The surface we are concerned with lies on a CENP-V/GFA domain-containing protein from Alphaproteobacteria. It takes in two loops rich in proline and glycine, several neighbouring strands and a stretch of helix. The binder was an antibody Fv, made of a heavy and a light variable domain.

The target sequence: MEHRGGCHCGNLRVKLRLTRPPGDNPLRSCSCSFCRAHATRTLSDPGGLFEVWAEDWSLVEHYRFGSQTADFLICRRCGVYVGAVCETPSGLRAVVNTKALDDREAFSQGPTRRDHEGETTEARLARRGANWMPAVLHRAD

The starting Fv: VH: QVQLVQSGAEVKKPGASVKVSCKAFGYTFTKHNIHWVRQAPGQGLEWVGWIFPKIGITNYAQKFQGRVTMTRDTSISTAYMELSRLRSDDTAVYYCARLSQQLGALDIWGQGTMVTVSS VL: DIQMTQSPSSVSASVGDRVTIACRASESVGYLLNWYQQRPGKAPQLLIYAANLLQSGVPSRFSGSGSGTDFTLTINSLQPEDFATYYCQQYFNNRSTFGGGTKLEIK

Backbone model:
Amino acid sequence: MEHRGGCHCGNLRVKLRLTRPPGDNPLRSCSCSFCRAHATRTLSDPGGLFEVWAEDWSLVEHYRFGSQTADFLICRRCGVYVGAVCETPSGLRAVVNTKALDDREAFSQGPTRRDHEGETTEARLARRGANWMPAVLHRAD
Amino acid sequence: QVQLVQSGAEVKKPGASVKVSCKAFGYTFTKHNIHWVRQAPGQGLEWVGWIFPKIGITNYAQKFQGRVTMTRDTSISTAYMELSRLRSDDTAVYYCARLSQQLGALDIWGQGTMVTVSS
Amino acid sequence: DIQMTQSPSSVSASVGDRVTIACRASESVGYLLNWYQQRPGKAPQLLIYAANLLQSGVPSRFSGSGSGTDFTLTINSLQPEDFATYYCQQYFNNRSTFGGGTKLEIK
Repeated sequence: MEHRGGCHCGNLRVKLRLTRPPGDNPLRSCSCSFCRAHATRTLSDPGGLFEVWAEDWSLVEHYRFGSQTADFLICRRCGVYVGAVCETPSGLRAVVNTKALDDREAFSQGPTRRDHEGETTEARLARRGANWMPAVLHRAD
Repeated sequence: QVQLVQSGAEVKKPGASVKVSCKAFGYTFTKHNIHWVRQAPGQGLEWVGWIFPKIGITNYAQKFQGRVTMTRDTSISTAYMELSRLRSDDTAVYYCARLSQQLGALDIWGQGTMVTVSS
Repeated sequence: DIQMTQSPSSVSASVGDRVTIACRASESVGYLLNWYQQRPGKAPQLLIYAANLLQSGVPSRFSGSGSGTDFTLTINSLQPEDFATYYCQQYFNNRSTFGGGTKLEIK
């Protein structure tokens, strides 16, 4: 099952492959200040694949905050947040912001609030390695 | 240039231990897993385990649990694999390989280290 | 651990032929499957990652397909340099296993 999306101006383009239908994927609303400010609806599928292209990678913000362990991918040109990536023991892993998908309306299930406060860096990376989605950033280099 | 350089061939007797080193060049050692994969003469590839150098955590194939220890020294960008209580069927070429974070695959391999276990 | 079964174990083919190698997982690995080529006396080299994505510098005659439990590697228009052994590898759940390998012999 393949889903496409990206930012508003077309600089960031994404492709999402899922092993389950849209409604069968739990959505999360993270309690961190960034996610609350954006009212994000994120998902990941450990067997899926998240691919990211950019017309111009210099216009892609790799925003970090808090523990500084994940890059939140934001288009500098139009401001749209498409997903977050993290280097883990399992490789590059991601969550997708379902609001950035072209078929976002198919992901209408209610989110579960998640709170990972007090988690060590080791525990965070292991959890993301197990639960987050494999990711590929298509860079020219 | 990105490369992994392994220590030289070893000959050991049954019951001994061997420690193979794998030194990384040309990339940030702490950003990528190091996997260990072995290949007995005329046989296929067998995954031994990995270490994530950033925080030193490991994961071992069940077959090697209790006999293998993987460590690293980030100050010299070097990973190590130690296999204890050697048997003749541990005779193999032992490879280290880097897991590319971007690809999720083993994109750079060391030259291999032949370990021979004979009485 | 997840078992990976490759078939065939060996194949003989001529230059210009199309060759298909199969890899089957004992349980779903999603898209987390890689293919490697190993020439005699050399370390393995990455060909395909994430089931169907070509590594940089790999000729377009190589392609991968599949997801879940069933995967294939296809070589279109076989060349003399493709004489090698091919391995699939799964990397689901932070653990890995390799298939048994397929030796490709050029007639």

Nothing was tested at the bench: every structure and every effect on binding was a model's prediction. I will mark antibody residues H: or L: for the heavy or light chain, numbered sequentially along each, and leave target residues bare. A script made each candidate from the best design so far, which I will call the baseline.

## Candidate 1: H:I57→V

Given H:I57→V, the variant was expected to fall short of the baseline in binding the target. The replacement trimmed one carbon from a CDR-H2 side chain. Neither the starting design nor this variant could be placed reliably on the target, so there were no contacts to explain the difference. Isoleucine stayed.

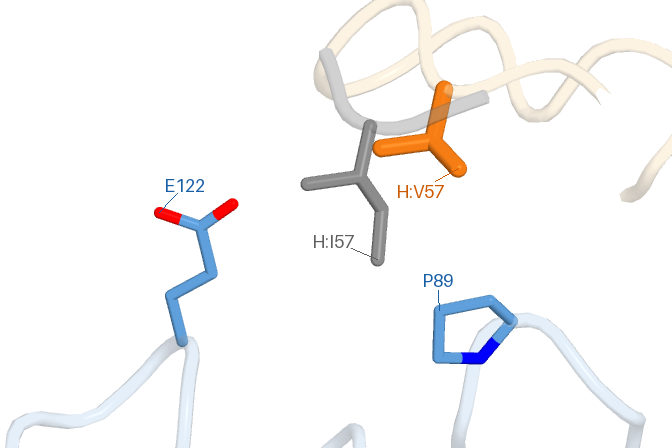
H:I57→V, with the old side chain in gray, the new one in orange, and target P89 and E122 in blue. Throughout, dashed lines are the polar contacts of just the one model drawn; only those that persist from model to model count as bonds in the text.

## Candidate 2: H:F52→Y

Put simply, H:F52→Y was predicted to make the binder stick more tightly. The Fv now took up a definite position, with this CDR-H2 tyrosine resting against T88 and P89 in one of the target's loops. Tyrosine kept the aromatic ring and added a hydroxyl, which may have suited a partly exposed site, although no hydrogen bond to the target appeared. This became the baseline.

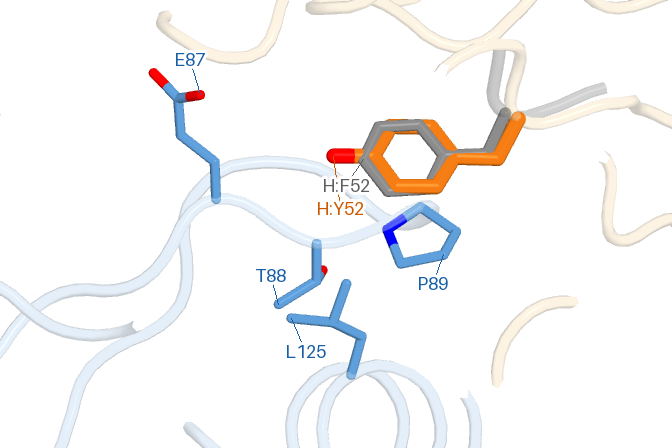
H:F52→Y beside target E87, T88, P89 and L125.

## Candidate 3: L:L53→F + L:F92→M

With L:L53→F + L:F92→M, the binder's modelled hold loosened sharply. The CDR-L2 leucine had only grazed R17, L49, E51 and V136 on the strands, while the CDR-L3 phenylalanine had lain against P46 and G47. Afterwards no dependable pose remained. Added bulk at the first site or a lost ring at the second could have been responsible, and neither replacement was kept.

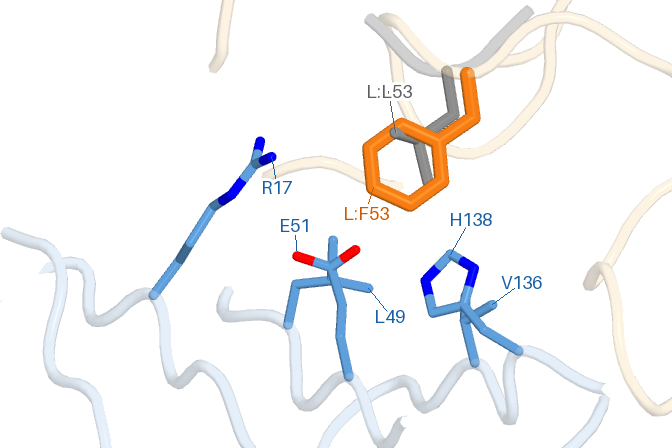
L:L53→F among target R17, L49, E51, V136 and H138.

## Candidate 4: L:G30→S

For L:G30→S, the predicted interface was far worse than the baseline's. This CDR-L1 glycine had brushed T19 and G47, and with serine the model could no longer settle the Fv on the target. Glycine allows close approaches and unusual backbone angles, and the loop may have needed either. The baseline stood.

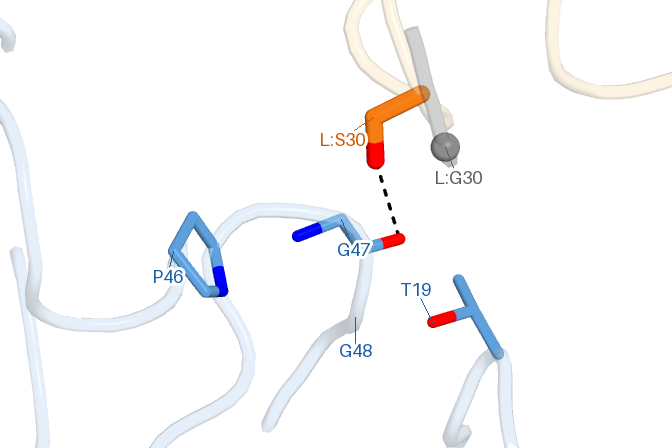
L:G30→S near target T19, P46, G47 and G48.

## Candidate 5: L:G30→E

Given L:G30→E, the variant was expected to bind far less well than the baseline. Again the light contact with T19 and G47 gave way to an uncertain placement. Since both a small neutral side chain and a long acidic one fared badly, the likelier problem was losing glycine itself, and glycine was retained.

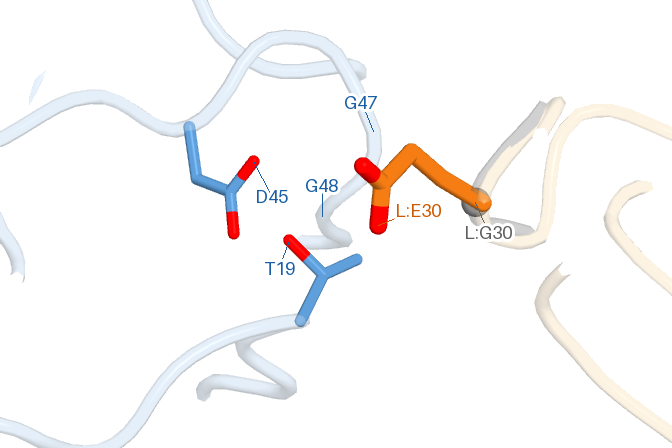
L:G30→E laid onto the earlier design's pose, with target T19, D45, G47 and G48.

## Candidate 6: H:W50→P + L:N52→S

In short, H:W50→P + L:N52→S was predicted to make the binder stick much less tightly. The CDR-H2 tryptophan had pressed on P89, and the CDR-L2 asparagine had hydrogen-bonded to R17; the variant had no trustworthy pose. I would suspect the proline, which removed a broad ring and constrained the backbone, but the two effects were not separated. Both replacements were dropped.

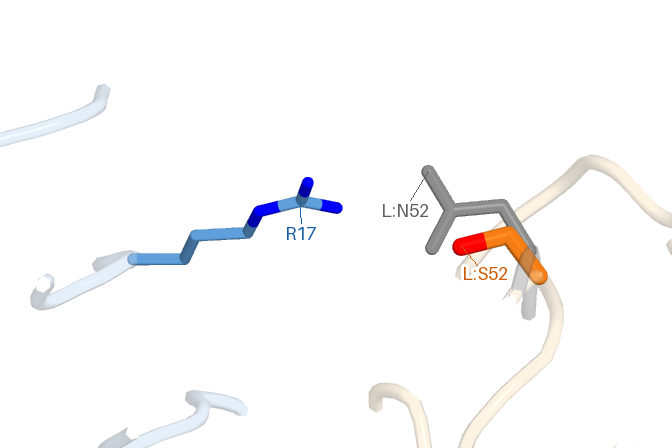
L:N52→S with target R17.

## Candidate 7: H:N33→R

With H:N33→R, the computed hold on the target weakened greatly. This CDR-H1 asparagine had sat against P89 and hydrogen-bonded to its backbone. With arginine, no clear binding arrangement emerged, plausibly because so long a charged side chain could not fit that close to the loop. The candidate was set aside.

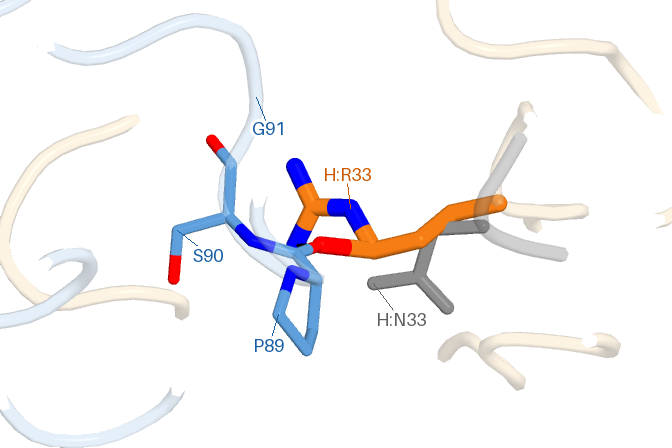
H:N33→R beside target P89, S90 and G91.

## Candidate 8: L:L32→N

For L:L32→N, the predicted interface was far better than the baseline's. The CDR-L1 leucine had leaned on P134, whereas asparagine made a hydrogen bond to the backbone of P46. The two side chains are similar in size, so the gain probably came from giving an exposed backbone group a polar partner. The replacement was carried forward.

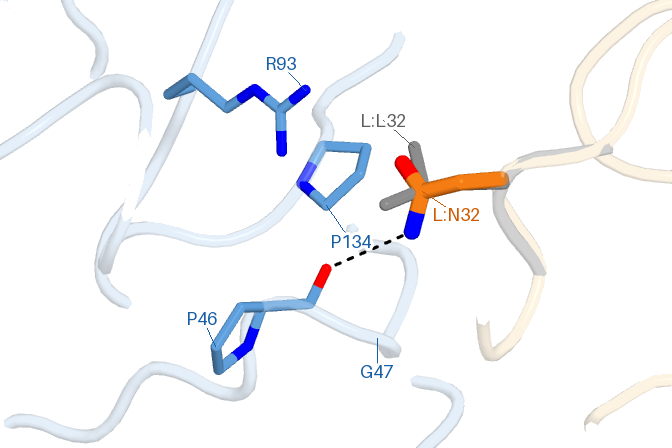
L:L32→N among target P46, G47, R93 and P134.

## Candidate 9: L:N93→K

Given L:N93→K, the variant was expected to surpass the baseline in binding. The CDR-L3 asparagine had made no lasting contact, and lysine only skimmed P46 and A130.

More happened elsewhere. H:I55 came to rest on L125, L:Y31 met L49, and L:N94 hydrogen-bonded to the backbone of A126, while H:I57 lost its contact with P89. The benefit may therefore have come from a small resettling of the whole interface. Lysine joined the baseline.

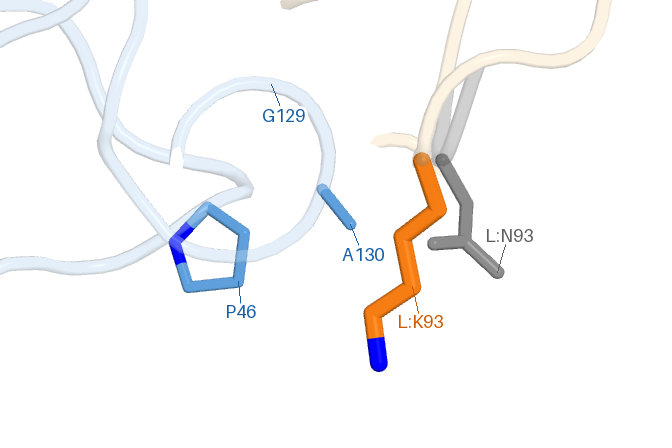
L:N93→K near target P46, G129 and A130.

## Candidate 10: H:G104→E

Put simply, H:G104→E left the binder sticking far less tightly in the model. The CDR-H3 glycine had just reached S90, and the glutamate variant could not be positioned with any certainty. A charged side chain may have had no room so near the target's loop. Glycine stayed, and its faint contact had been a poor guide to its importance.

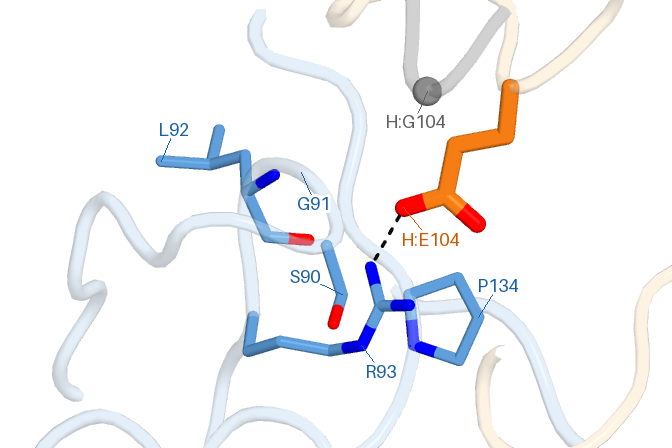
H:G104→E with target S90, G91, L92, R93 and P134.

## Candidate 11: H:I55→F

With H:I55→F, the predicted hold loosened. Both isoleucine and phenylalanine at this CDR-H2 position lay against E122 and L125 on the helix, so the contacts did not explain the result. Perhaps the branched side chain fitted better than a flat ring. The baseline was unchanged.

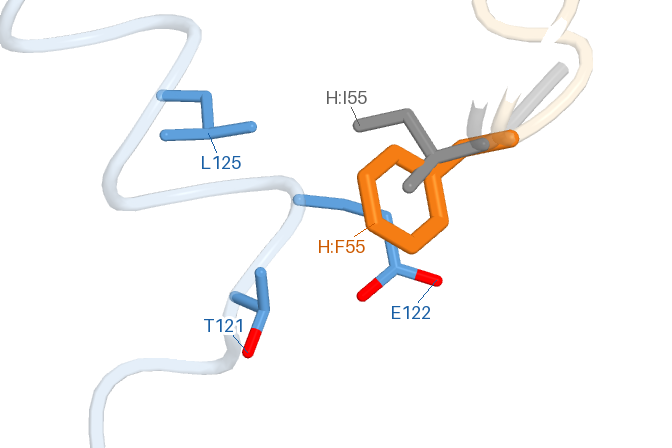
H:I55→F beside target T121, E122 and L125.

## Candidate 12: H:Q101→L

For H:Q101→L, the computed interface was worse than the baseline's. In CDR-H3, leucine preserved the packing against E87 and G91 and the main-chain hydrogen bond with L92. It could not reproduce the bonds from glutamine's amide to the backbone of T88 and L92, and H:I55 also slipped off L125. Those missing polar bonds were the probable cost, and glutamine was kept.

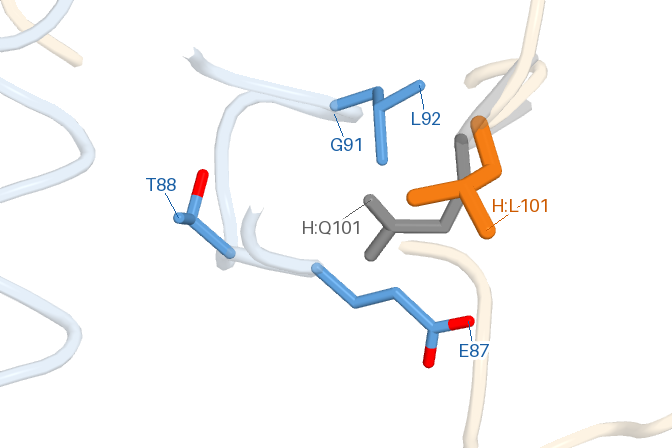
H:Q101→L among target E87, T88, G91 and L92.

## Candidate 13: H:Y52→N

Given H:Y52→N, the variant was expected to fall far short of the baseline. Tyrosine had covered T88 and P89, and with asparagine the pose became unreliable, as it had been with phenylalanine in the starting design. That suggested the site favored a ring and a polar tip together. Tyrosine remained.

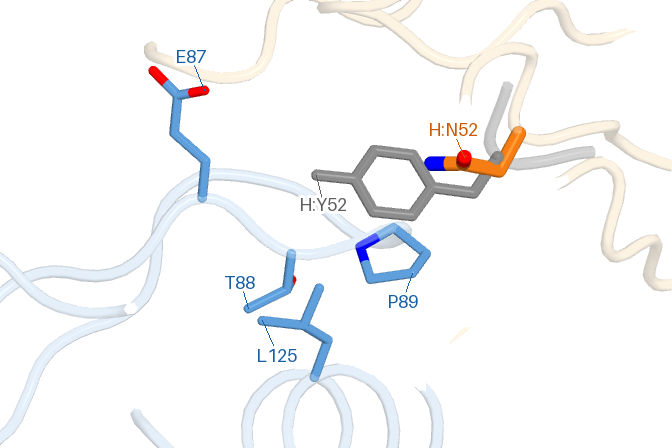
H:Y52→N near target E87, T88, P89 and L125.

## Candidate 14: H:N33→S + L:N52→D

In plain terms, H:N33→S + L:N52→D was predicted to make the binder stick more tightly. In CDR-H1, serine gave up asparagine's packing on P89 but kept the hydrogen bond to its backbone, and nearby H:I57 regained contact with that proline. In CDR-L2, aspartate turned a hydrogen bond with R17 into a salt bridge. A smaller side chain at the loop and a complementary charge at the strand could each have helped, but neither was tried alone. Both were kept.

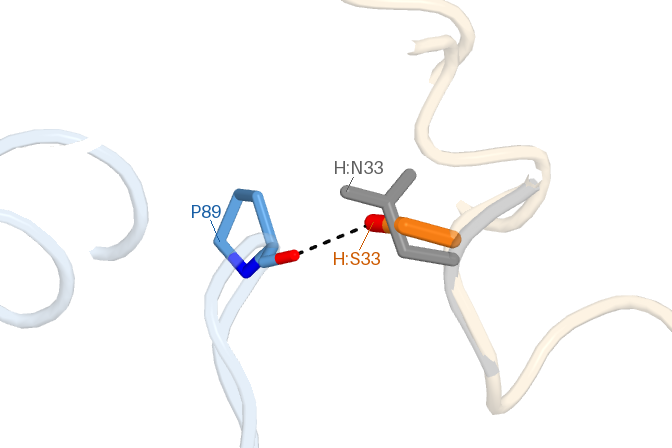
H:N33→S with target P89.

## What the predictions favored

The best design overall was candidate 14, carrying H:N33→S + H:F52→Y + L:L32→N + L:N52→D + L:N93→K. It was predicted to bind far better than the start, with a confidently modelled interface.

Its sequence: VH: QVQLVQSGAEVKKPGASVKVSCKAFGYTFTKHSIHWVRQAPGQGLEWVGWIYPKIGITNYAQKFQGRVTMTRDTSISTAYMELSRLRSDDTAVYYCARLSQQLGALDIWGQGTMVTVSS VL: DIQMTQSPSSVSASVGDRVTIACRASESVGYNLNWYQQRPGKAPQLLIYAADLLQSGVPSRFSGSGSGTDFTLTINSLQPEDFATYYCQQYFKNRSTFGGGTKLEIK

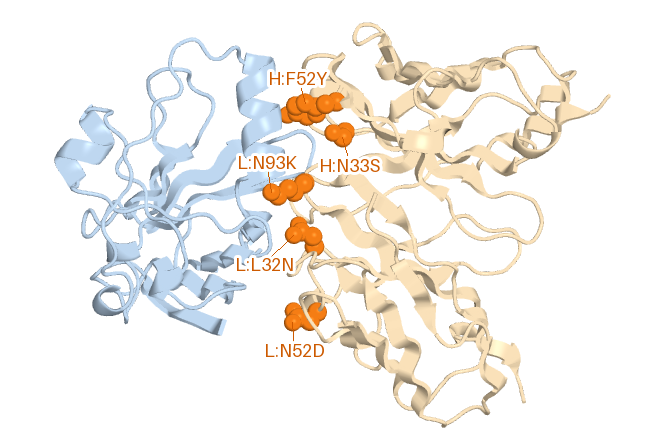
The whole final complex, with the target in pale blue, the binder in pale orange, and side chains that differ from the start as orange spheres.

So what did this target want? Above all, the predictions favored surrounding its segment from E87 to L92. H:W50, H:Y52 and H:I57 supplied aromatic and aliphatic surfaces for P89, while H:L99 and L:Y91 lay against S90. The hydroxyls of H:S33 and L:Y91 and the amide of H:Q101 bonded to the segment's backbone.

The other loop called for a similar mix: an amide at L:N32 for the backbone of P46, L:F92 and L:K93 against that proline, and L:Y31 across G47 to L49. On the helix, the favored design placed branched H:I55 against E122 and L125, and polar L:N94 at the backbone of A126. It also paired opposite charges, H:K31 with E87 and L:D52 with R17.

The predictions argued against adding side chains at L:G30 or H:G104, putting arginine at H:33, enlarging H:I55 to a ring, or giving up the tyrosine at H:52 or the amide at H:101. They favored close packing around the target's loop prolines, with polar groups placed to meet its exposed backbone.